The surface covered in this study is a mostly helical patch on a YlbF family regulator from Clostridia, possibly represented here by a single domain. The binder is a nanobody of 118 residues.

Target sequence: MDVIAIARQLGAAIQEDEKYKKLHEAKVAIDNDAEIQDMMAKIEELRVQYQAAATSETPDEKLMDKLDKDFQNVYTALMVTEGMSVYEGARKELDDMMNFIMQILYLSVNGEDPATCDPAAHNCGPDCSSCAGC

Starting nanobody: QVQLVESGGGLVQAGGSLRLSCAASGSIDSIYAMGWYRQAPGKERELVAAINNGYFYTYYADSVKGRFTISRDNAKNTVYLQMNSLKPEDTAVYYCAARIRYGIKLYWGQGTQVTVSS

Predicted structure:
Amino acid sequence: MDVIAIARQLGAAIQEDEKYKKLHEAKVAIDNDAEIQDMMAKIEELRVQYQAAATSETPDEKLMDKLDKDFQNVYTALMVTEGMSVYEGARKELDDMMNFIMQILYLSVNGEDPATCDPAAHNCGPDCSSCAGC
Amino acid sequence: QVQLVESGGGLVQAGGSLRLSCAASGSIDSIYAMGWYRQAPGKERELVAAINNGYFYTYYADSVKGRFTISRDNAKNTVYLQMNSLKPEDTAVYYCAARIRYGIKLYWGQGTQVTVSS
Repeated sequence: MDVIAIARQLGAAIQEDEKYKKLHEAKVAIDNDAEIQDMMAKIEELRVQYQAAATSETPDEKLMDKLDKDFQNVYTALMVTEGMSVYEGARKELDDMMNFIMQILYLSVNGEDPATCDPAAHNCGPDCSSCAGC
Repeated sequence: QVQLVESGGGLVQAGGSLRLSCAASGSIDSIYAMGWYRQAPGKERELVAAINNGYFYTYYADSVKGRFTISRDNAKNTVYLQMNSLKPEDTAVYYCAARIRYGIKLYWGQGTQVTVSS
């Protein structure tokens, strides 16, 4: 049994999974939403201006405060858009699946049976090599 | 787990004013931001205004900037949209929306009709 060949098969199965497909559909919807794209472009513009102000020899604290407020205002709007809500929902579902898969792999390396181990029962993070004292 | 109820819609003549209210109930401590959307017949829903839970950060669409004001009363868990200098183009169903902190779901109210006669 070739472990790398199986990992490639898992990758293909992930791409056929509904959570993967939903995330990519949601990304297409965001890319085609002019209002969201305008907000994201504004956020990037504000980030660049803030970084330039913060790294100057004489940082302008009033300008930096204004840029941060403008950033938070646009971010507030972005967070209540339907497209971003759908996208973040789809992202979380995929991330939860990936975390579950990664935890099975970690438990397997620690000697547990991959067919029967229960990632939800351990409450350990991906990097925890032992649940004792976690 | 968050319920939103809008009120304050109605019929008003152009140049008039209305104040919409959105009362939030349920798991309200988790709300990160709230907003007002509107949808005219045959058009897509559009974001009009938004406010964060601390009511310090606000957003307005260009079409309403200077005429509409969003505010929040945390003691009443209510967000308001003060609409001044109303135009026939503002005619729509207005919806309240809420985003919860660390949540993946946008919560919606039932909508309230605003009609601006010429």

Residues are numbered sequentially along each chain, without an antibody numbering scheme. Every structure here is a prediction, and every outcome is computed from the predicted interface rather than measured.

All mutations are in the nanobody, and each mutant is built on and compared with the baseline, the best design so far. The first baseline is the starting nanobody, which the model cannot place on the target with confidence.

## Mutant 1: positions 32, 33 and 99

Y32→F and A33→E in CDR1, with R99→K in CDR3, are predicted to weaken binding. The mutations remove a hydroxyl, introduce an acid and exchange one positive side chain for another. Neither the mutant nor the baseline has a reliable pose, so there are no contacts to explain the difference. The starting design remains the baseline.

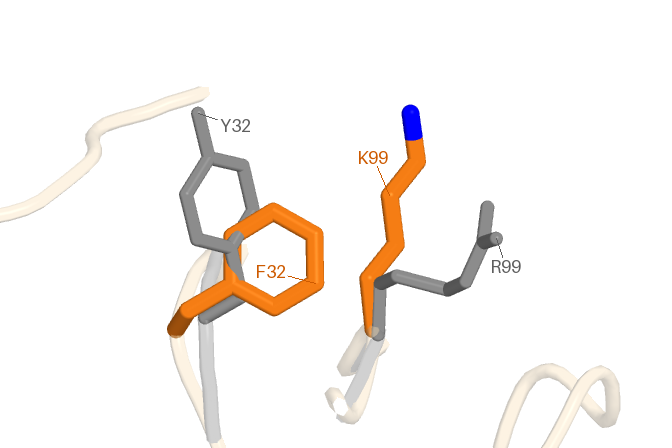
R99→K and Y32→F, with the old binder laid onto the new pose, old side chains in gray and new ones in orange; no target residue, blue in these close-ups, is near enough to be drawn. The close-ups each come from a single predicted structure, whose polar contacts are dashed; the text goes by what most predictions agree on, which may be fewer bonds.

## Mutant 2: positions 32, 99 and 106

The mutant combining Y32→F in CDR1 with R99→Y and L106→M in CDR3 scores below the baseline. An aromatic ring replaces the charge at 99, and a flexible hydrophobic chain replaces the branched one at 106. The placement stays uncertain, so the loss cannot be traced to any interaction. None of these mutations is kept.

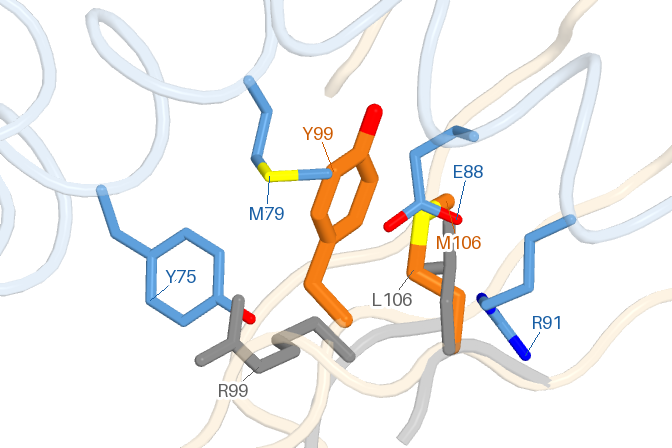
L106→M and R99→Y, with the old binder laid onto the new pose, near target Y75, M79, E88 and R91.

## Mutant 3: positions 57 and 105

With Y57→S in CDR2 and K105→H in CDR3, predicted affinity falls. Serine gives up a broad aromatic surface, and histidine is shorter than lysine and mostly uncharged at neutral pH. With no dependable pose before or after, the role of either change is unknown. The baseline stands.

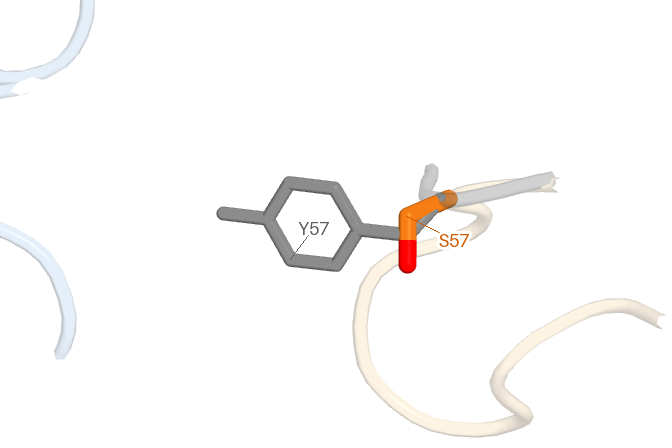
Y57→S, with the old binder laid onto the new pose and no target residue close enough to draw.

## Mutant 4: positions 57 and 106

Y57→W in CDR2 and L106→M in CDR3 give a nanobody that is predicted to bind more weakly. The ring at 57 grows this time, but the nanobody still finds no convincing place on the target. L106→M has now appeared twice in weaker-scoring mutants, always with other mutations, so its own effect is unresolved. Both are dropped.

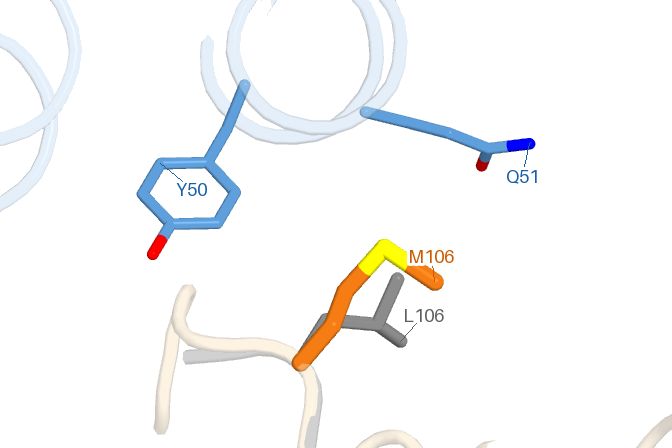
L106→M, with the old binder laid onto the new pose, near target Y50 and Q51.

## Mutant 5: positions 33 and 56

Pairing A33→L in CDR1 with F56→Y in CDR2 lowers predicted affinity. Leucine adds hydrophobic bulk and tyrosine adds a hydroxyl, yet the pose remains too uncertain to show what either does. The starting sequence is retained.

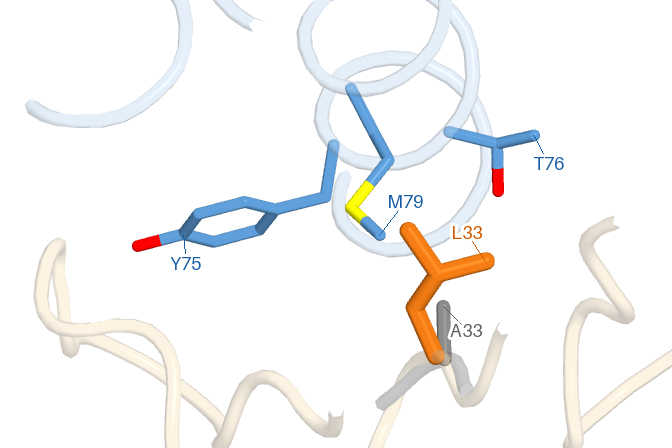
A33→L, with the old binder laid onto the new pose, near target Y75, T76 and M79.

## Mutant 6: positions 53, 103 and 104

N53→I in CDR2, together with G103→S and I104→Y in CDR3, is predicted to strengthen binding greatly. The nanobody now has a pose that can be interpreted. Its Y104 packs against target G89, its S103 grazes target S85, and its I53 makes no consistent contact.

A glycine in a helix leaves an exposed stretch of backbone on which a flat ring can lie, which may be why tyrosine suits this spot. Replacing the nanobody's own glycine at 103 could also limit the flexibility of CDR3. No mutant separates these effects, so the credit is shared, and all three mutations enter the new baseline.

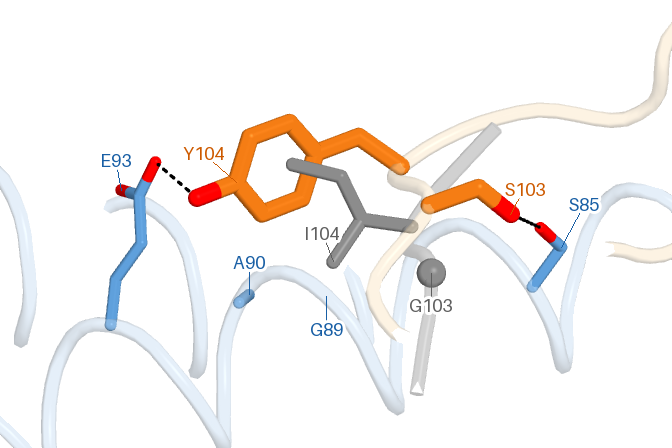
I104→Y and G103→S, with the old binder laid onto the new pose, near target S85, G89, A90 and E93.

## Mutant 7: positions 33 and 52

A33→I in CDR1 with N52→S in CDR2 scores far below the baseline. In the baseline, nanobody A33 just reaches target V80 and nanobody N52 rests against target T76. The mutant loses its reliable pose altogether. One side chain grows and the other shrinks beside the same target helix, which might disturb the fit, but this comparison cannot assign the loss to either. The baseline is unchanged.

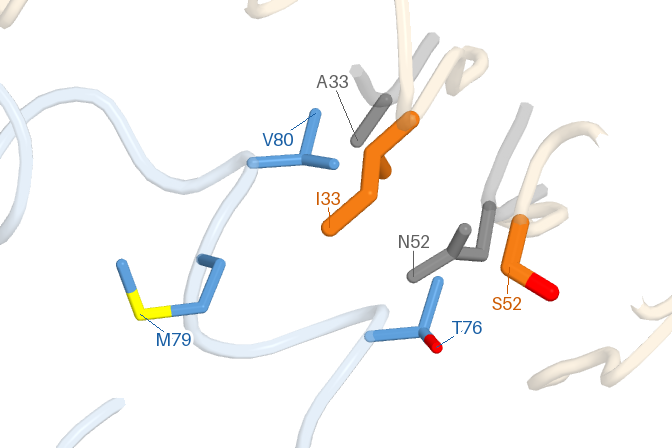
A33→I and N52→S, shown with target T76, M79 and V80.

## Mutant 8: positions 33 and 100

A33→I in CDR1, this time with I100→D in CDR3, is predicted to bind more tightly. Where alanine only brushed target V80, isoleucine packs against target T76, M79 and V80. These offer largely nonpolar surface, and a branched hydrocarbon plausibly fills space that alanine left open. Position 100 has no lasting contact as either isoleucine or aspartate, so any contribution it makes is likely indirect.

The interface also shifts elsewhere. The backbone of nanobody L106 gains a hydrogen bond to target S85, while Y32 stops packing on target M79 and Y104 on target G89. Given mutant 7, the value of I33 appears to depend on the mutations around it. Both mutations are carried forward.

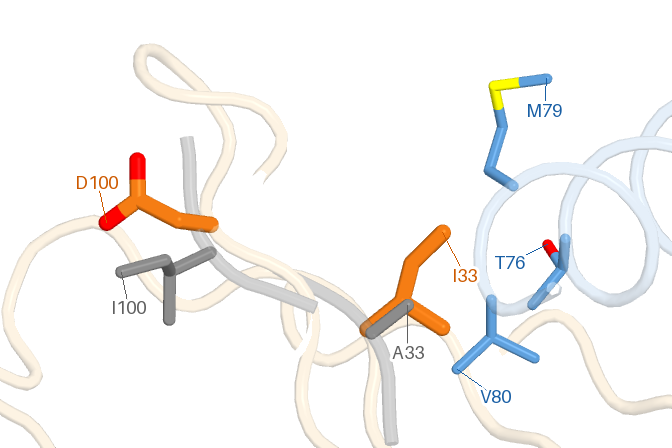
A33→I and I100→D, shown with target T76, M79 and V80.

## Mutant 9: positions 52 and 106

N52→S in CDR2 and L106→I in CDR3 leave predicted affinity about the same. Position 52 touches target T76 only lightly with either side chain. Nanobody L106 packs on target V80, T81 and E82 and hydrogen bonds to S85 through its backbone. Isoleucine keeps V80 and T81, and packs on S85 in place of the E82 contact and the hydrogen bond.

The site seems to accept either branched hydrophobic residue. Serine at 52 is also tolerated beside I33 here, so that pair is not inherently incompatible, and the contacts leave the collapse of mutant 7 unexplained. Neither mutation is adopted.

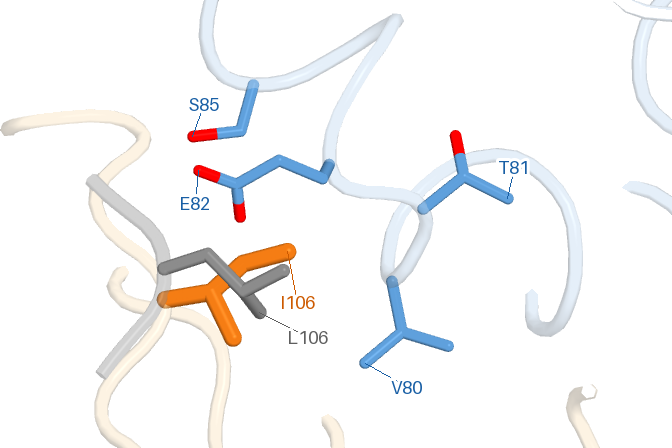
L106→I, shown with target V80, T81, E82 and S85.

## Mutant 10: positions 50 and 105

Predicted affinity falls sharply with A50→Y in CDR2 and K105→N in CDR3. Nanobody A50 lies just within reach of target T76, A77 and V80, and K105 skims target S85. After the mutations, no trustworthy pose remains.

A methyl group already so close to the target helix probably leaves too little room for a tyrosine ring. A light contact does not always mean space to fill. The lost charge at 105 could also matter, and both mutations are discarded.

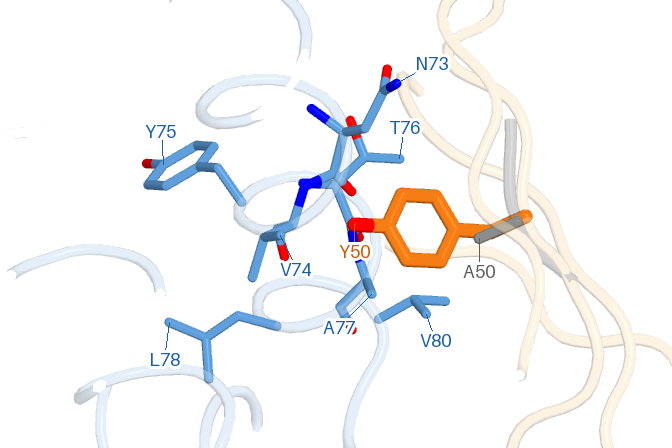
A50→Y, with the mutant laid onto the earlier design's pose, beside target N73 to L78 and V80.

## Mutant 11: positions 51, 59 and 106

I51→L and Y59→L in CDR2, along with L106→I in CDR3, are predicted to weaken binding severely. In the baseline, nanobody I51 is at the edge of contact with target T76, Y59 packs on target A77, and L106 lies across target V80, T81 and E82. The mutant cannot be placed with confidence.

Since I106 is tolerated in mutant 9, suspicion falls on CDR2. Leucine at 59 may cover the small A77 less well than a ring does, or the altered branching at 51 may shift the loop's support. The baseline holds.

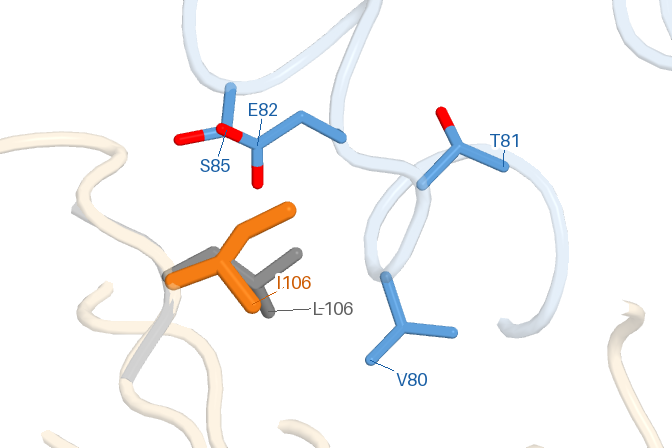
L106→I, with the mutant laid onto the earlier design's pose, near target V80, T81, E82 and S85.

## Mutant 12: positions 57 and 105

The mutant carrying Y57→F in CDR2 and K105→D in CDR3 is predicted to bind far more weakly. Nanobody Y57 had packed along target K69, Q72 and N73, with K105 lightly touching target S85, and the pose now becomes unreliable.

Phenylalanine keeps the ring but removes the hydroxyl beside polar target residues. Aspartate reverses a charge near the stretch bearing target E82 and E88, so repulsion is a plausible cause. The two effects are not separated, and neither mutation is kept.

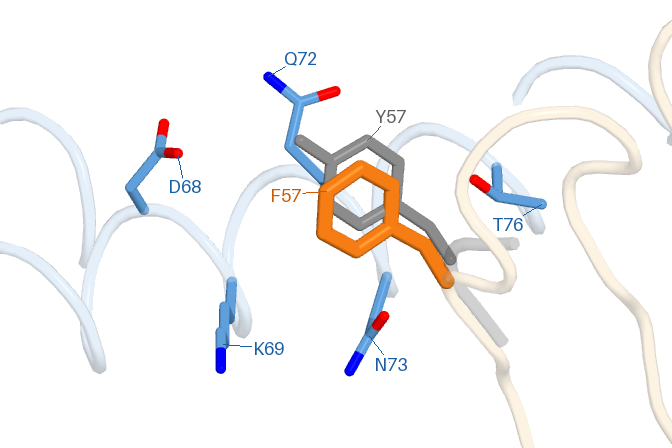
Y57→F, shown with target D68, K69, Q72, N73 and T76.

## Mutant 13: positions 32 and 34

Y32→D and M34→V, both in CDR1, raise predicted affinity. The slight contact between nanobody Y32 and target M79 disappears with aspartate, and position 34 has no steady contact before or after. Nanobody L106 gains packing on target S85. Meanwhile I33 stops packing on target M79, and nanobody R99 loses both its hydrogen bond to the M79 backbone and its salt bridge with target E88.

These contacts do not account for the improvement. Position 34 usually points into a nanobody's core, so a change in how CDR1 sits is one possibility. The pair joins the baseline.

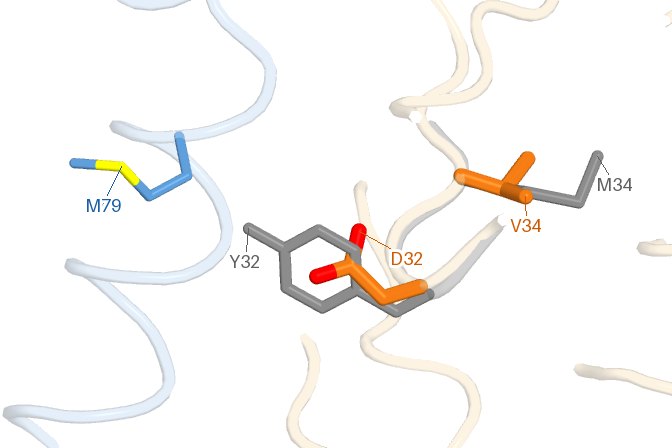
Y32→D and M34→V, shown with target M79.

## Mutant 14: positions 57 and 104

With Y57→A in CDR2 and Y104→R in CDR3, the nanobody scores below the baseline. Alanine still contacts target Q72 and N73. Arginine keeps the tyrosine's packing on target E88 and K92 and its backbone hydrogen bond to S85, and adds a salt bridge with E88. Around target E82, nanobody Y37 gains a hydrogen bond to the backbone and R45 gains a salt bridge, while L106 loses its packing. Nanobody N52 now packs on target T76.

The added polar contacts bring no net gain. Exposed salt bridges compete with water and may not repay the loss of aromatic surface, and R104 also puts a positive charge beside target K92. The pose survives without a hydroxyl at 57, which points tentatively to K105→D as the trouble in mutant 12. The baseline keeps both tyrosines.

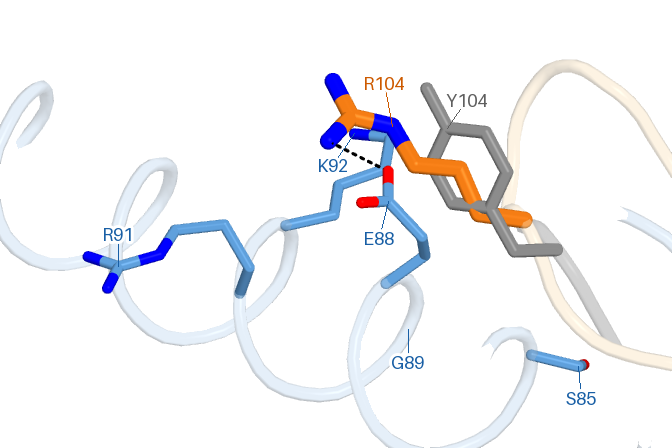
Y104→R, shown with target S85, E88, G89, R91 and K92.

## Mutant 15: positions 28 and 32

I28→T and D32→E in CDR1 score level with the baseline. Neither position holds a steady target contact in either version, which fits their apparent tolerance of these changes. Nanobody R99 regains its hydrogen bond to the backbone of target M79, with no clear predicted benefit. The mutations are not carried forward.

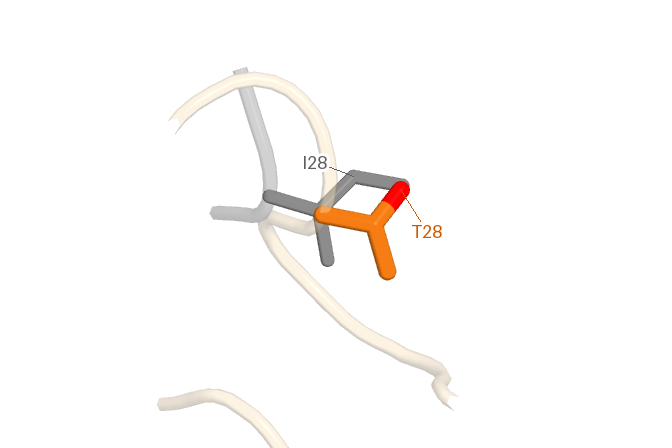
I28→T, with no target residue close enough to draw.

## The resulting design

The best design is mutant 13, which carries Y32→D, A33→I, M34→V, N53→I, I100→D, G103→S and I104→Y. It scores far above the starting nanobody, and its predicted interface is moderately confident.

Final nanobody: QVQLVESGGGLVQAGGSLRLSCAASGSIDSIDIVGWYRQAPGKERELVAAINIGYFYTYYADSVKGRFTISRDNAKNTVYLQMNSLKPEDTAVYYCAARDRYSYKLYWGQGTQVTVSS

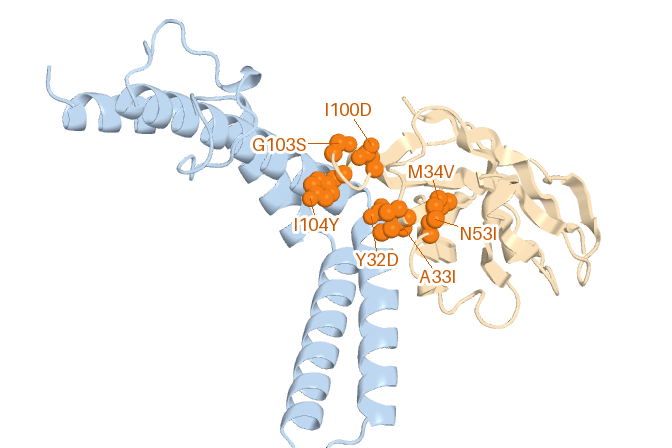
The whole final complex, with the target in pale blue, the nanobody in pale orange and the side chains that differ from the start as orange spheres.

## What the predictions favor

The predictions favor hydrophobic cover for target T76, A77, M79 and V80. Nanobody I33 packs on T76 and V80, framework L47 on A77 and V80, Y59 on A77, and R99 on M79, while framework Y37 hydrogen bonds to the V80 backbone. Leucine at nanobody 106 spans target V80, E82 and S85, and isoleucine appears acceptable there too.

Tyrosines and backbone hydrogen bonds hold the flanks. Nanobody Y57 lies on target Q72 and N73, with the T58 backbone bonding to N73. At the other end, nanobody Y104 packs on target E88 and K92, and the backbones of 104 and 106 bond to target S85.

The predictions argue for keeping nanobody position 50 small, retaining I51 and the rings at 57, 59 and 104, and avoiding an acid at 105, although each caution rests on mutants with several changes. Positions 28 and 32 appear more forgiving. Extra salt bridges to target E82 and E88 show no predicted advantage when they come at the cost of aromatic packing.